# An antibody Fv against a helical face of a STAS domain protein

A tyrosine projecting from a helix marked this site on a bacterial STAS domain-containing protein. Around it lay a phenylalanine, a proline, several isoleucines and a loop glutamate. The structures and binding changes described here were computed predictions, not experimental observations.

Target: MNAAQKVILKKIGEKQDIIKIQFSSAPLKNQQHRYLAAALSKCFNNSYFRIILDLTHIDEPSYPFIATIIEASAKVRSRDGDIKIVNASDIAKQIIASFNSYSYLNISNRDEN

Starting Fv: VH: EVQLQQSGAELVKAGASVKLSCPASGLDFTKGLTHWVKQRPEQGLEWIGRIIPKLNYAKFDPKFQGKATITADTSSNTAYLQLSSLTSEDTAVYYCARNYSFTLGYWGQGTTLTVSS VL: DIQMTQSSSSFSVSLGDRVTITCKATEDISNFLAWYQQKPGSAPRLLISGASTLQTGVPSRFSGSGSGKDYTLSITSLQTEDVATYYCQQYFSTPWTFGGGTKLEIK

Folding the sequences together gives this model.
Amino acid sequence: MNAAQKVILKKIGEKQDIIKIQFSSAPLKNQQHRYLAAALSKCFNNSYFRIILDLTHIDEPSYPFIATIIEASAKVRSRDGDIKIVNASDIAKQIIASFNSYSYLNISNRDEN
Amino acid sequence: EVQLQQSGAELVKAGASVKLSCPASGLDFTKGLTHWVKQRPEQGLEWIGRIIPKLNYAKFDPKFQGKATITADTSSNTAYLQLSSLTSEDTAVYYCARNYSFTLGYWGQGTTLTVSS
Amino acid sequence: DIQMTQSSSSFSVSLGDRVTITCKATEDISNFLAWYQQKPGSAPRLLISGASTLQTGVPSRFSGSGSGKDYTLSITSLQTEDVATYYCQQYFSTPWTFGGGTKLEIK
């Protein structure tokens, strides 16, 4: 998953059944949600529905990006999975929180090793 | 019931500054973003910027850099728009608004600013 | 920046008409488009978000459609209370931008 290294997918966990999605520090412009959607599609096509979404380099997620997370969360939960958001900045957390009806998103304050 | 009760009309001399207020009620002020929108009759609607109130962190249309300052006071649930170095081009109605359904679903009644020479 | 163009600044209409208002974006905005109604002396009112999602309390005679760069607002069976100015707005990326507005006027 490395044409220009925009998104990195890593298998993690004791059973290697969790995919960690990470974004490169390179500018994504108005394409954040498209890179996320492509990464999620690769996970789903390979039957991975337990996902850690690492927002280290997504300081200020766009509204399309958040909509993509919400849509994907519903899909993975229908397959007994979940999306856990890690390393979100304070800005990202507040933007996500502005969608009051979206309290079902799983957001962690802890760094992932 | 969500209410954005904007401050009253202002008449201000060119070259001065003005600070407009947008107190909010009926919502969790810290869990939403407040936006400011300018309207002149011949110019339509212009998005000025928005603020994340909990962080007091604002983002602006580049056209308003240096003209507009957006701040928030979470203890009073109030957002503010300050306009500096006023000119006749600043004469307009200014709206505050908050997100609903991903975009601007709650609007204040508007504040009319008139800049006199 | 993404610019929004409404090609008609005004329409002369009759009650009961079907009215179609168009909005074009300079870039693909992937249905992150809203429509607002504004009457004189009042703030804009959100009618439609997501290009086609009708807001609560908005009459069903209003509908939105489109994709990519091209979007429309339709009003079937125009009523007197529908006489207003209509704005499109993209919320795909900042700065958020509005169309110039389309005013409906009774013949």

Binder residues carry the label VH or VL, unlabelled residues belong to the target, and numbering is sequential along each chain. Each trial was built on, and compared with, the best design so far, called the reference.

## The loops around Y63 and F99

Trial 1 made the swap VH S101G in CDR-H3, where serine had no steady target contact. It was computed to be favorable and became the reference. Glycine only brushed F99, but neighbouring VH F102 gained packing against I66, while hydrogen bonds to Y63 and R34 disappeared. A more flexible backbone may have let the phenylalanine settle.

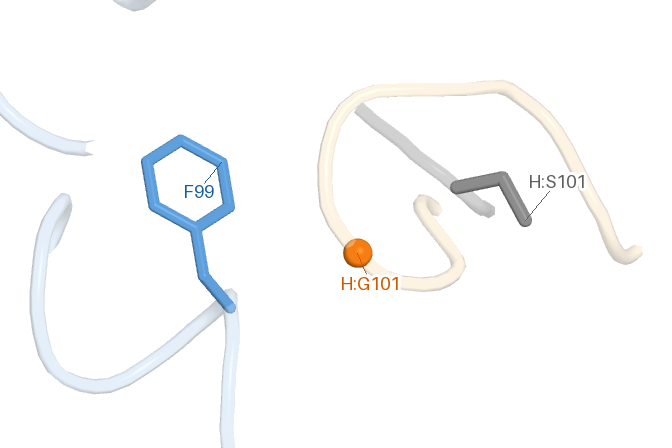
VH S101G beside target F99, with the old side chain gray, the new orange and target residues blue. Here and below, any dashes link polar atoms that lie close in one sampled model; the description keeps to bonds found in a majority of the models.

Trial 2 combined VH K31R, VL F92Y and VL W96L. The lysine had grazed S98, the phenylalanine had rested on H33 and P64, and the tryptophan on Y63. The variant scored above the reference, and all three swaps were kept. Arginine skimmed A97, S98 and N100, and leucine made no steady contact. Tyrosine preserved the ring packing and added a hydrogen bond to H33, a plausible but unisolated source of the gain.

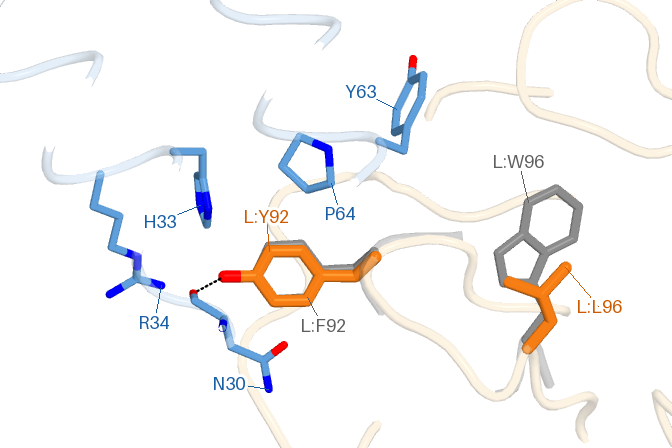
VL F92Y and VL W96L near target H33, Y63 and P64.

## The helix from D90 to F99

Trial 3 tested VH I52S in CDR-H2, where isoleucine lay against I91, Q94 and I95. The result was a far poorer predicted binder. Serine scarcely reached Q94, suggesting that a small polar side chain could not cover this largely nonpolar patch.

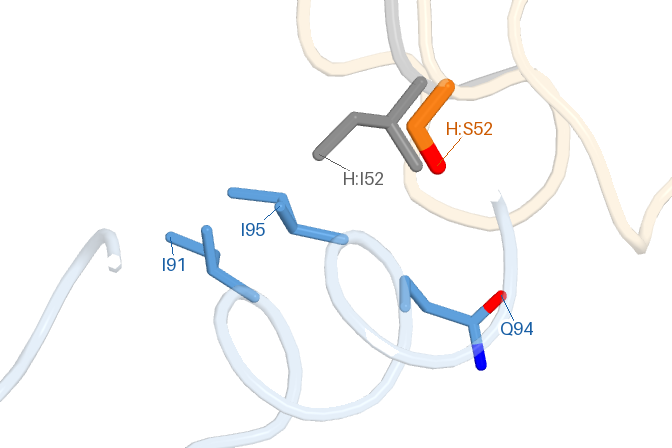
VH I52S facing target I91, Q94 and I95.

Trial 4 shortened a CDR-H1 leucine that leaned on S98, through VH L33V. The swap was expected to hurt. Valine met F99 instead, CDR-H2 lost contacts with D90 and Q94, and the salt bridge from VH R50 to E60 broke. The shorter, beta-branched side chain probably changed how the adjacent loop sat.

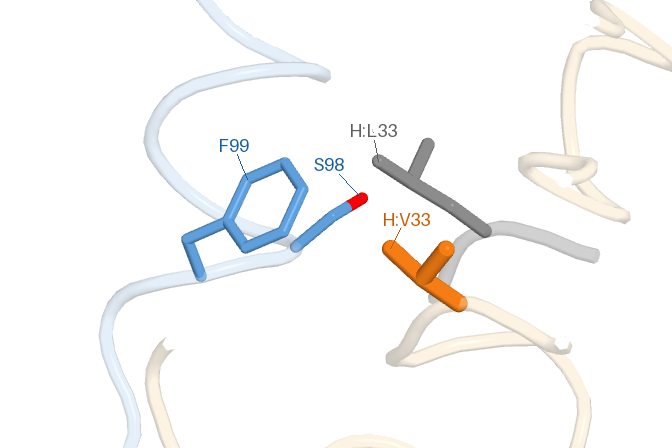
VH L33V beside target S98 and F99.

Trial 5 joined VH R31Y, VH N99D and VL S93K. The arginine had skimmed A97, S98 and N100, the asparagine had hydrogen-bonded to the S98 backbone, and the serine had grazed N30. The combination scored below the reference. Tyrosine settled on A97, aspartate bonded to Y63, lysine found no steady partner, and VH F102 left I66. The new contacts apparently did not repay those lost.

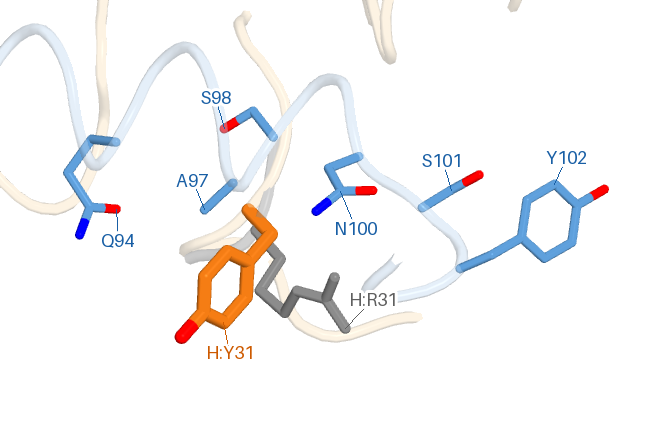
VH R31Y near target A97, S98 and N100.

Trial 6 paired VH T30D, at a threonine just reaching Q94, with VH N99D, again replacing the partner of the S98 backbone. It was computed to be unfavorable. VH D30 still grazed Q94, while VH D99 only brushed Y63 and S98. A charged aspartate side chain cannot donate a hydrogen bond as asparagine can, which may explain the loss.

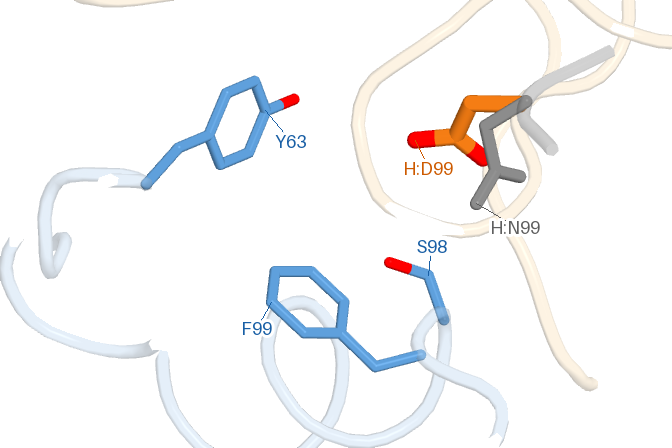
VH N99D among target Y63, S98 and F99.

## The two flanks, at P64 and Q94

Trial 7 introduced VL D28E, VL F32N and VL S93T. The aspartate had lacked a steady partner, the phenylalanine had covered P64 and A67, and the serine had grazed N30. The set was predicted to destabilize the complex greatly. Glutamate brushed R34 and threonine N30, while asparagine kept P64 but lost A67. Removing the ring from this nonpolar surface was the likeliest cause.

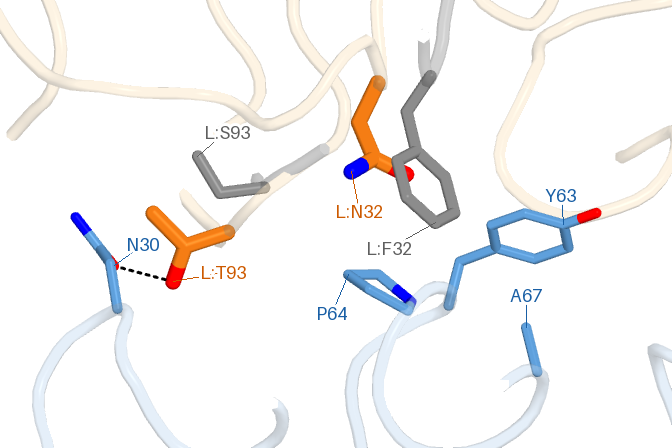
VL F32N and VL S93T near target N30, P64 and A67.

Trial 8 combined VH R31Y, VH L55Y and VH K59H. Besides the lightly engaged arginine, these replaced a leucine lying on D90, I91 and Q94 and a lysine salt-bridged to E60. The variant scored far below the reference. It could not be placed reliably, so crowding and a lost charge pair remained conjectures.

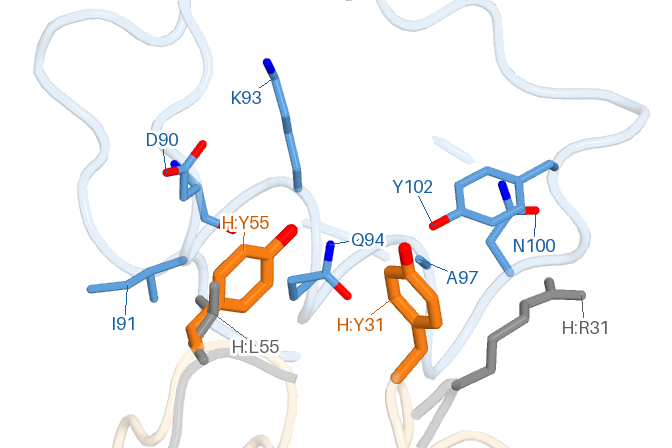
VH L55Y and VH R31Y laid onto the reference pose near target D90, I91, Q94 and A97.

Trial 9 made VL D28S, at a CDR-L1 position without steady contact. It scored level with the reference and was not kept. Serine was equally unengaged, so the charge there seemed to matter little.

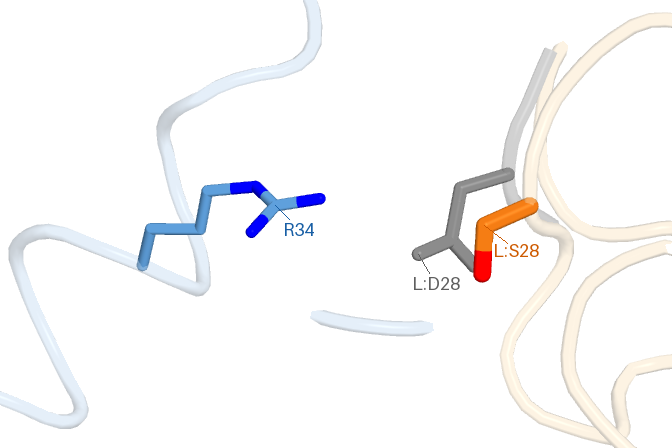
VL D28S near target R34.

Trial 10 coupled VH L33F, at the leucine on S98, with VL D28L, at the unengaged aspartate. The pair was computed to be strongly unfavorable. VL L28 stayed free, while phenylalanine reached I95, S98 and F99. However, VH I52 lost I95, VH R50 its salt bridge and VL Y92 its hydrogen bond. The ring probably gained its contacts by displacing others.

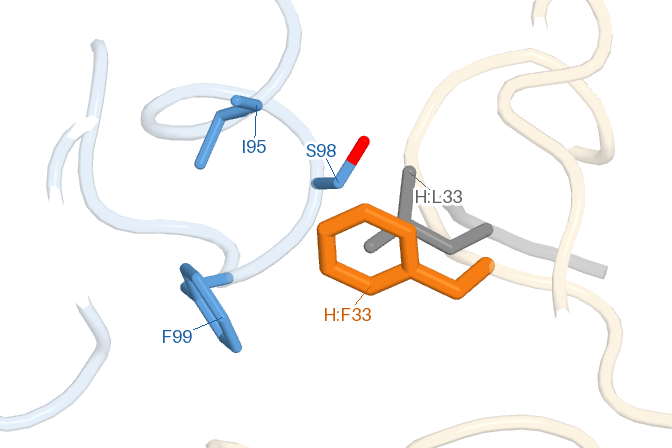
VH L33F beside target I95, S98 and F99.

Trial 11 brought together VH R31Y, VH K54Y and VH N99D, replacing light contacts around A97, packing on Q94 and the bond to the S98 backbone. The swaps were expected to hurt severely. No dependable pose emerged, so contacts could not explain why.

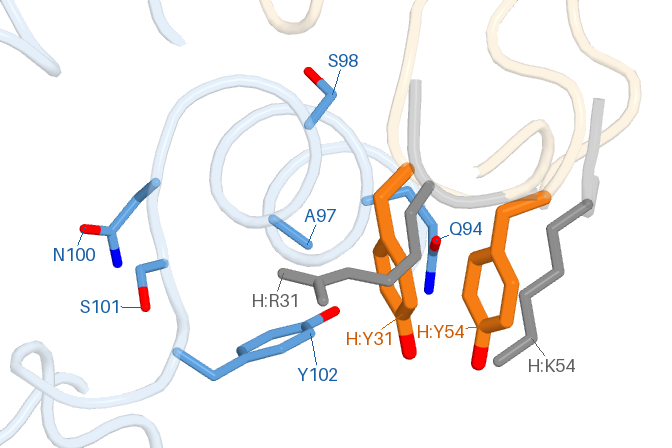
VH R31Y and VH K54Y laid onto the reference pose near target Q94, A97 and S98.

Trial 12 used VH T30S to trim a methyl group from the threonine grazing Q94. It was computed to be neutral, and the reference stood. Serine made the same glancing contact, suggesting that the methyl contributed little.

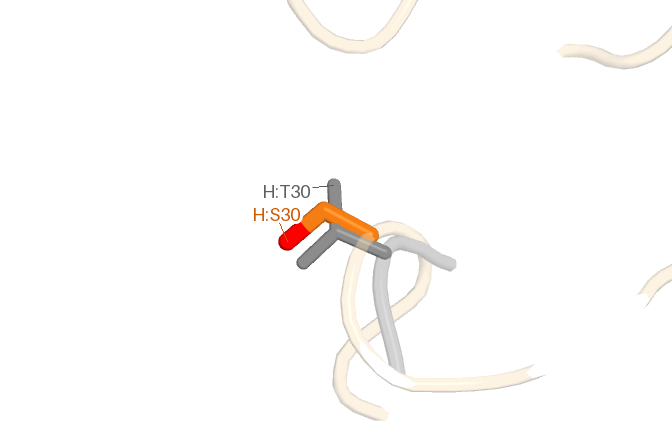
VH T30S, with no target residue close enough to draw.

Trial 13 tested VH R31Y, VH K54F and VL F32R. The old residues had respectively skimmed the A97 region, rested on Q94, and covered P64 and A67. The variant was a much poorer predicted binder. Its pose was uncertain, though a charge facing proline and alanine was one plausible liability.

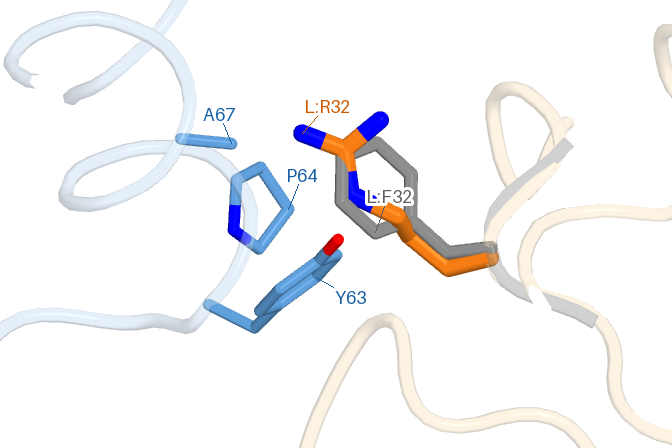
VL F32R laid onto the reference pose beside target Y63, P64 and A67.

Trial 14 made VH I52Y and VH L55Y, at two aliphatic residues that together covered D90, I91, Q94 and I95. It was predicted to destabilize the complex sharply. No trustworthy pose resulted; the two rings may have been too bulky against the helix.

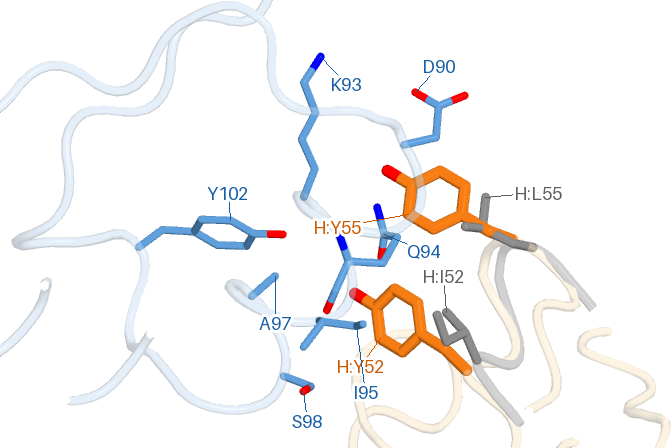
VH I52Y and VH L55Y laid onto the reference pose near target D90, Q94 and I95.

## The aromatic pair and the S98 edge

Trial 15 paired VH Y57N with VL Y91W, replacing tyrosines that lay against I91 and Y63, respectively. The variant was a better predicted binder and became the reference. Asparagine only grazed I91, but tryptophan spanned Y63 and F99. Hydrogen bonds also formed from VH R31 to the N100 backbone and from the VH G32 backbone to S98. The broader ring may have improved the seating, although neither swap was tested alone.

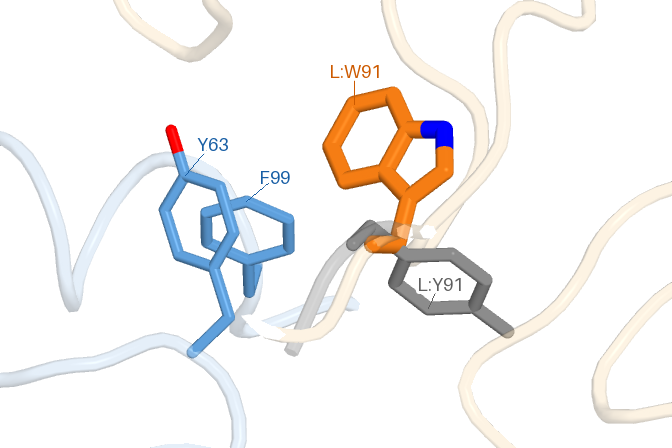
VL Y91W beside target Y63 and F99.

Trial 16 combined VH K54Y, at the lysine on Q94, with VL W91Y, at the tryptophan spanning Y63 and F99. It scored below the reference. VH Y54 still met Q94, but VL Y91 reached only Y63, and the VH G32 hydrogen bond vanished. This supported a role for tryptophan without excluding a cost from the other swap.

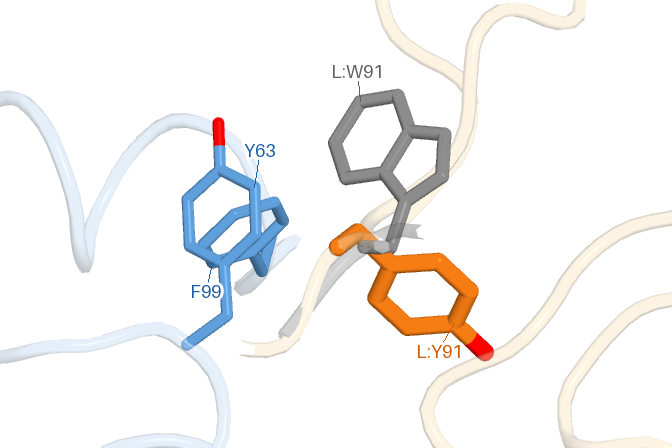
VL W91Y beside target Y63 and F99.

Trial 17 made VH G32Y, where the glycine backbone had bonded to S98. Predicted binding was essentially unchanged, and glycine stayed. Tyrosine lay against S98 instead, perhaps trading the hydrogen bond for packing of similar worth.

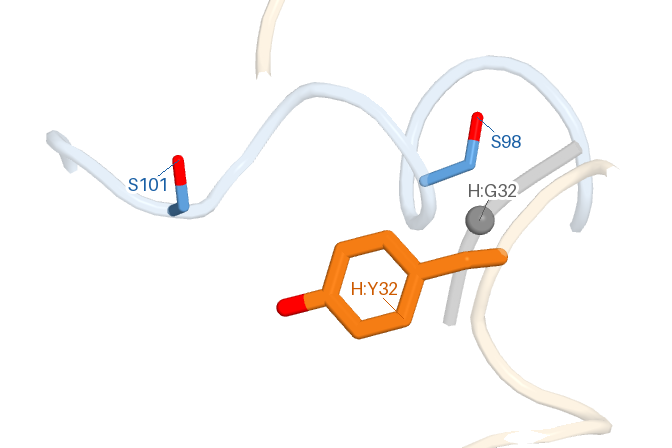
VH G32Y near target S98 and S101.

Trial 18 joined VH N56D, VH N99D and VH G101F. The first position had no steady contact, the second had bonded to the S98 backbone, and the third had brushed F99. The set was computed to be unfavorable. VH D56 stayed free, VH D99 merely grazed S98, and phenylalanine reached Y102, while CDR-H1 lost both hydrogen bonds. Added bulk or charge in CDR-H3 may have unsettled that loop.

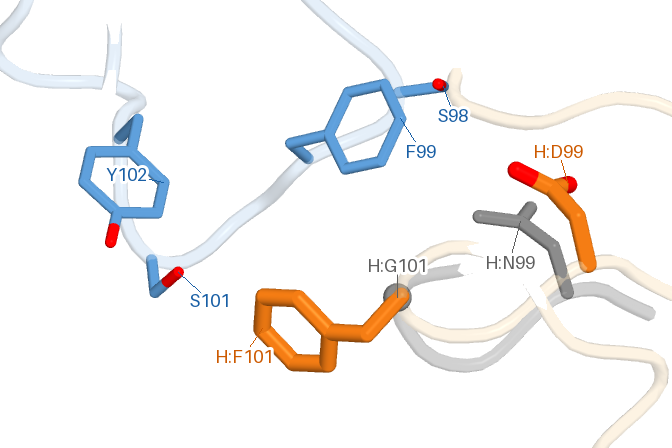
VH N99D and VH G101F near target S98, F99 and Y102.

## The interface as a whole

The best design came from trial 15 and scored far above the start. It carried VH K31R, VH Y57N, VH S101G, VL Y91W, VL F92Y and VL W96L.

Final Fv: VH: EVQLQQSGAELVKAGASVKLSCPASGLDFTRGLTHWVKQRPEQGLEWIGRIIPKLNNAKFDPKFQGKATITADTSSNTAYLQLSSLTSEDTAVYYCARNYGFTLGYWGQGTTLTVSS VL: DIQMTQSSSSFSVSLGDRVTITCKATEDISNFLAWYQQKPGSAPRLLISGASTLQTGVPSRFSGSGSGKDYTLSITSLQTEDVATYYCQQWYSTPLTFGGGTKLEIK

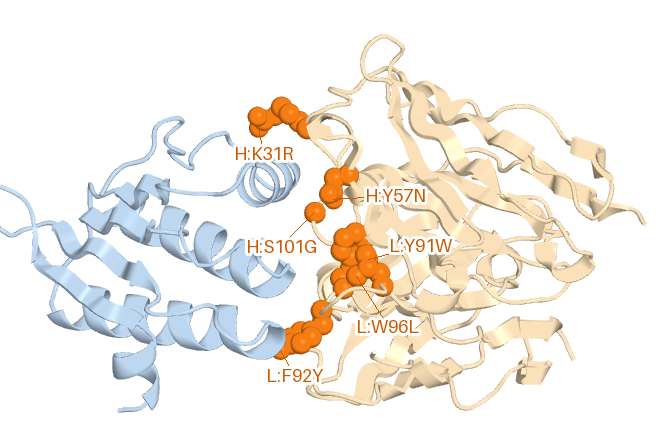
The final complex, with the target pale blue, the binder pale orange and side chains differing from the start as orange spheres.

The predictions favored aromatic cover over Y63, P64, A67 and F99, supplied by VH F102, VL F32, VL W91 and VL Y92, with glycine at VH 101. Along the helix from D90 to F99 they favored medium aliphatic side chains, most clearly VH I52 and VH L33 and less certainly VH L55. The preferred design also kept positive VH R50 and VH K59 against E60, and hydrogen bonds from VH R31, VH G32 and VH N99 to the S98 and N100 edge.

The predictions disfavored shrinking VH I52 or VH L33. Variants with aspartate at VH 99, a polar replacement for VL F32, or new rings at VH 31, 33, 52, 54, 55 or 101 also scored lower, although those swaps always came with others. Overall, a new contact was expected to help mainly when the surrounding packing and the salt bridges to E60 survived it.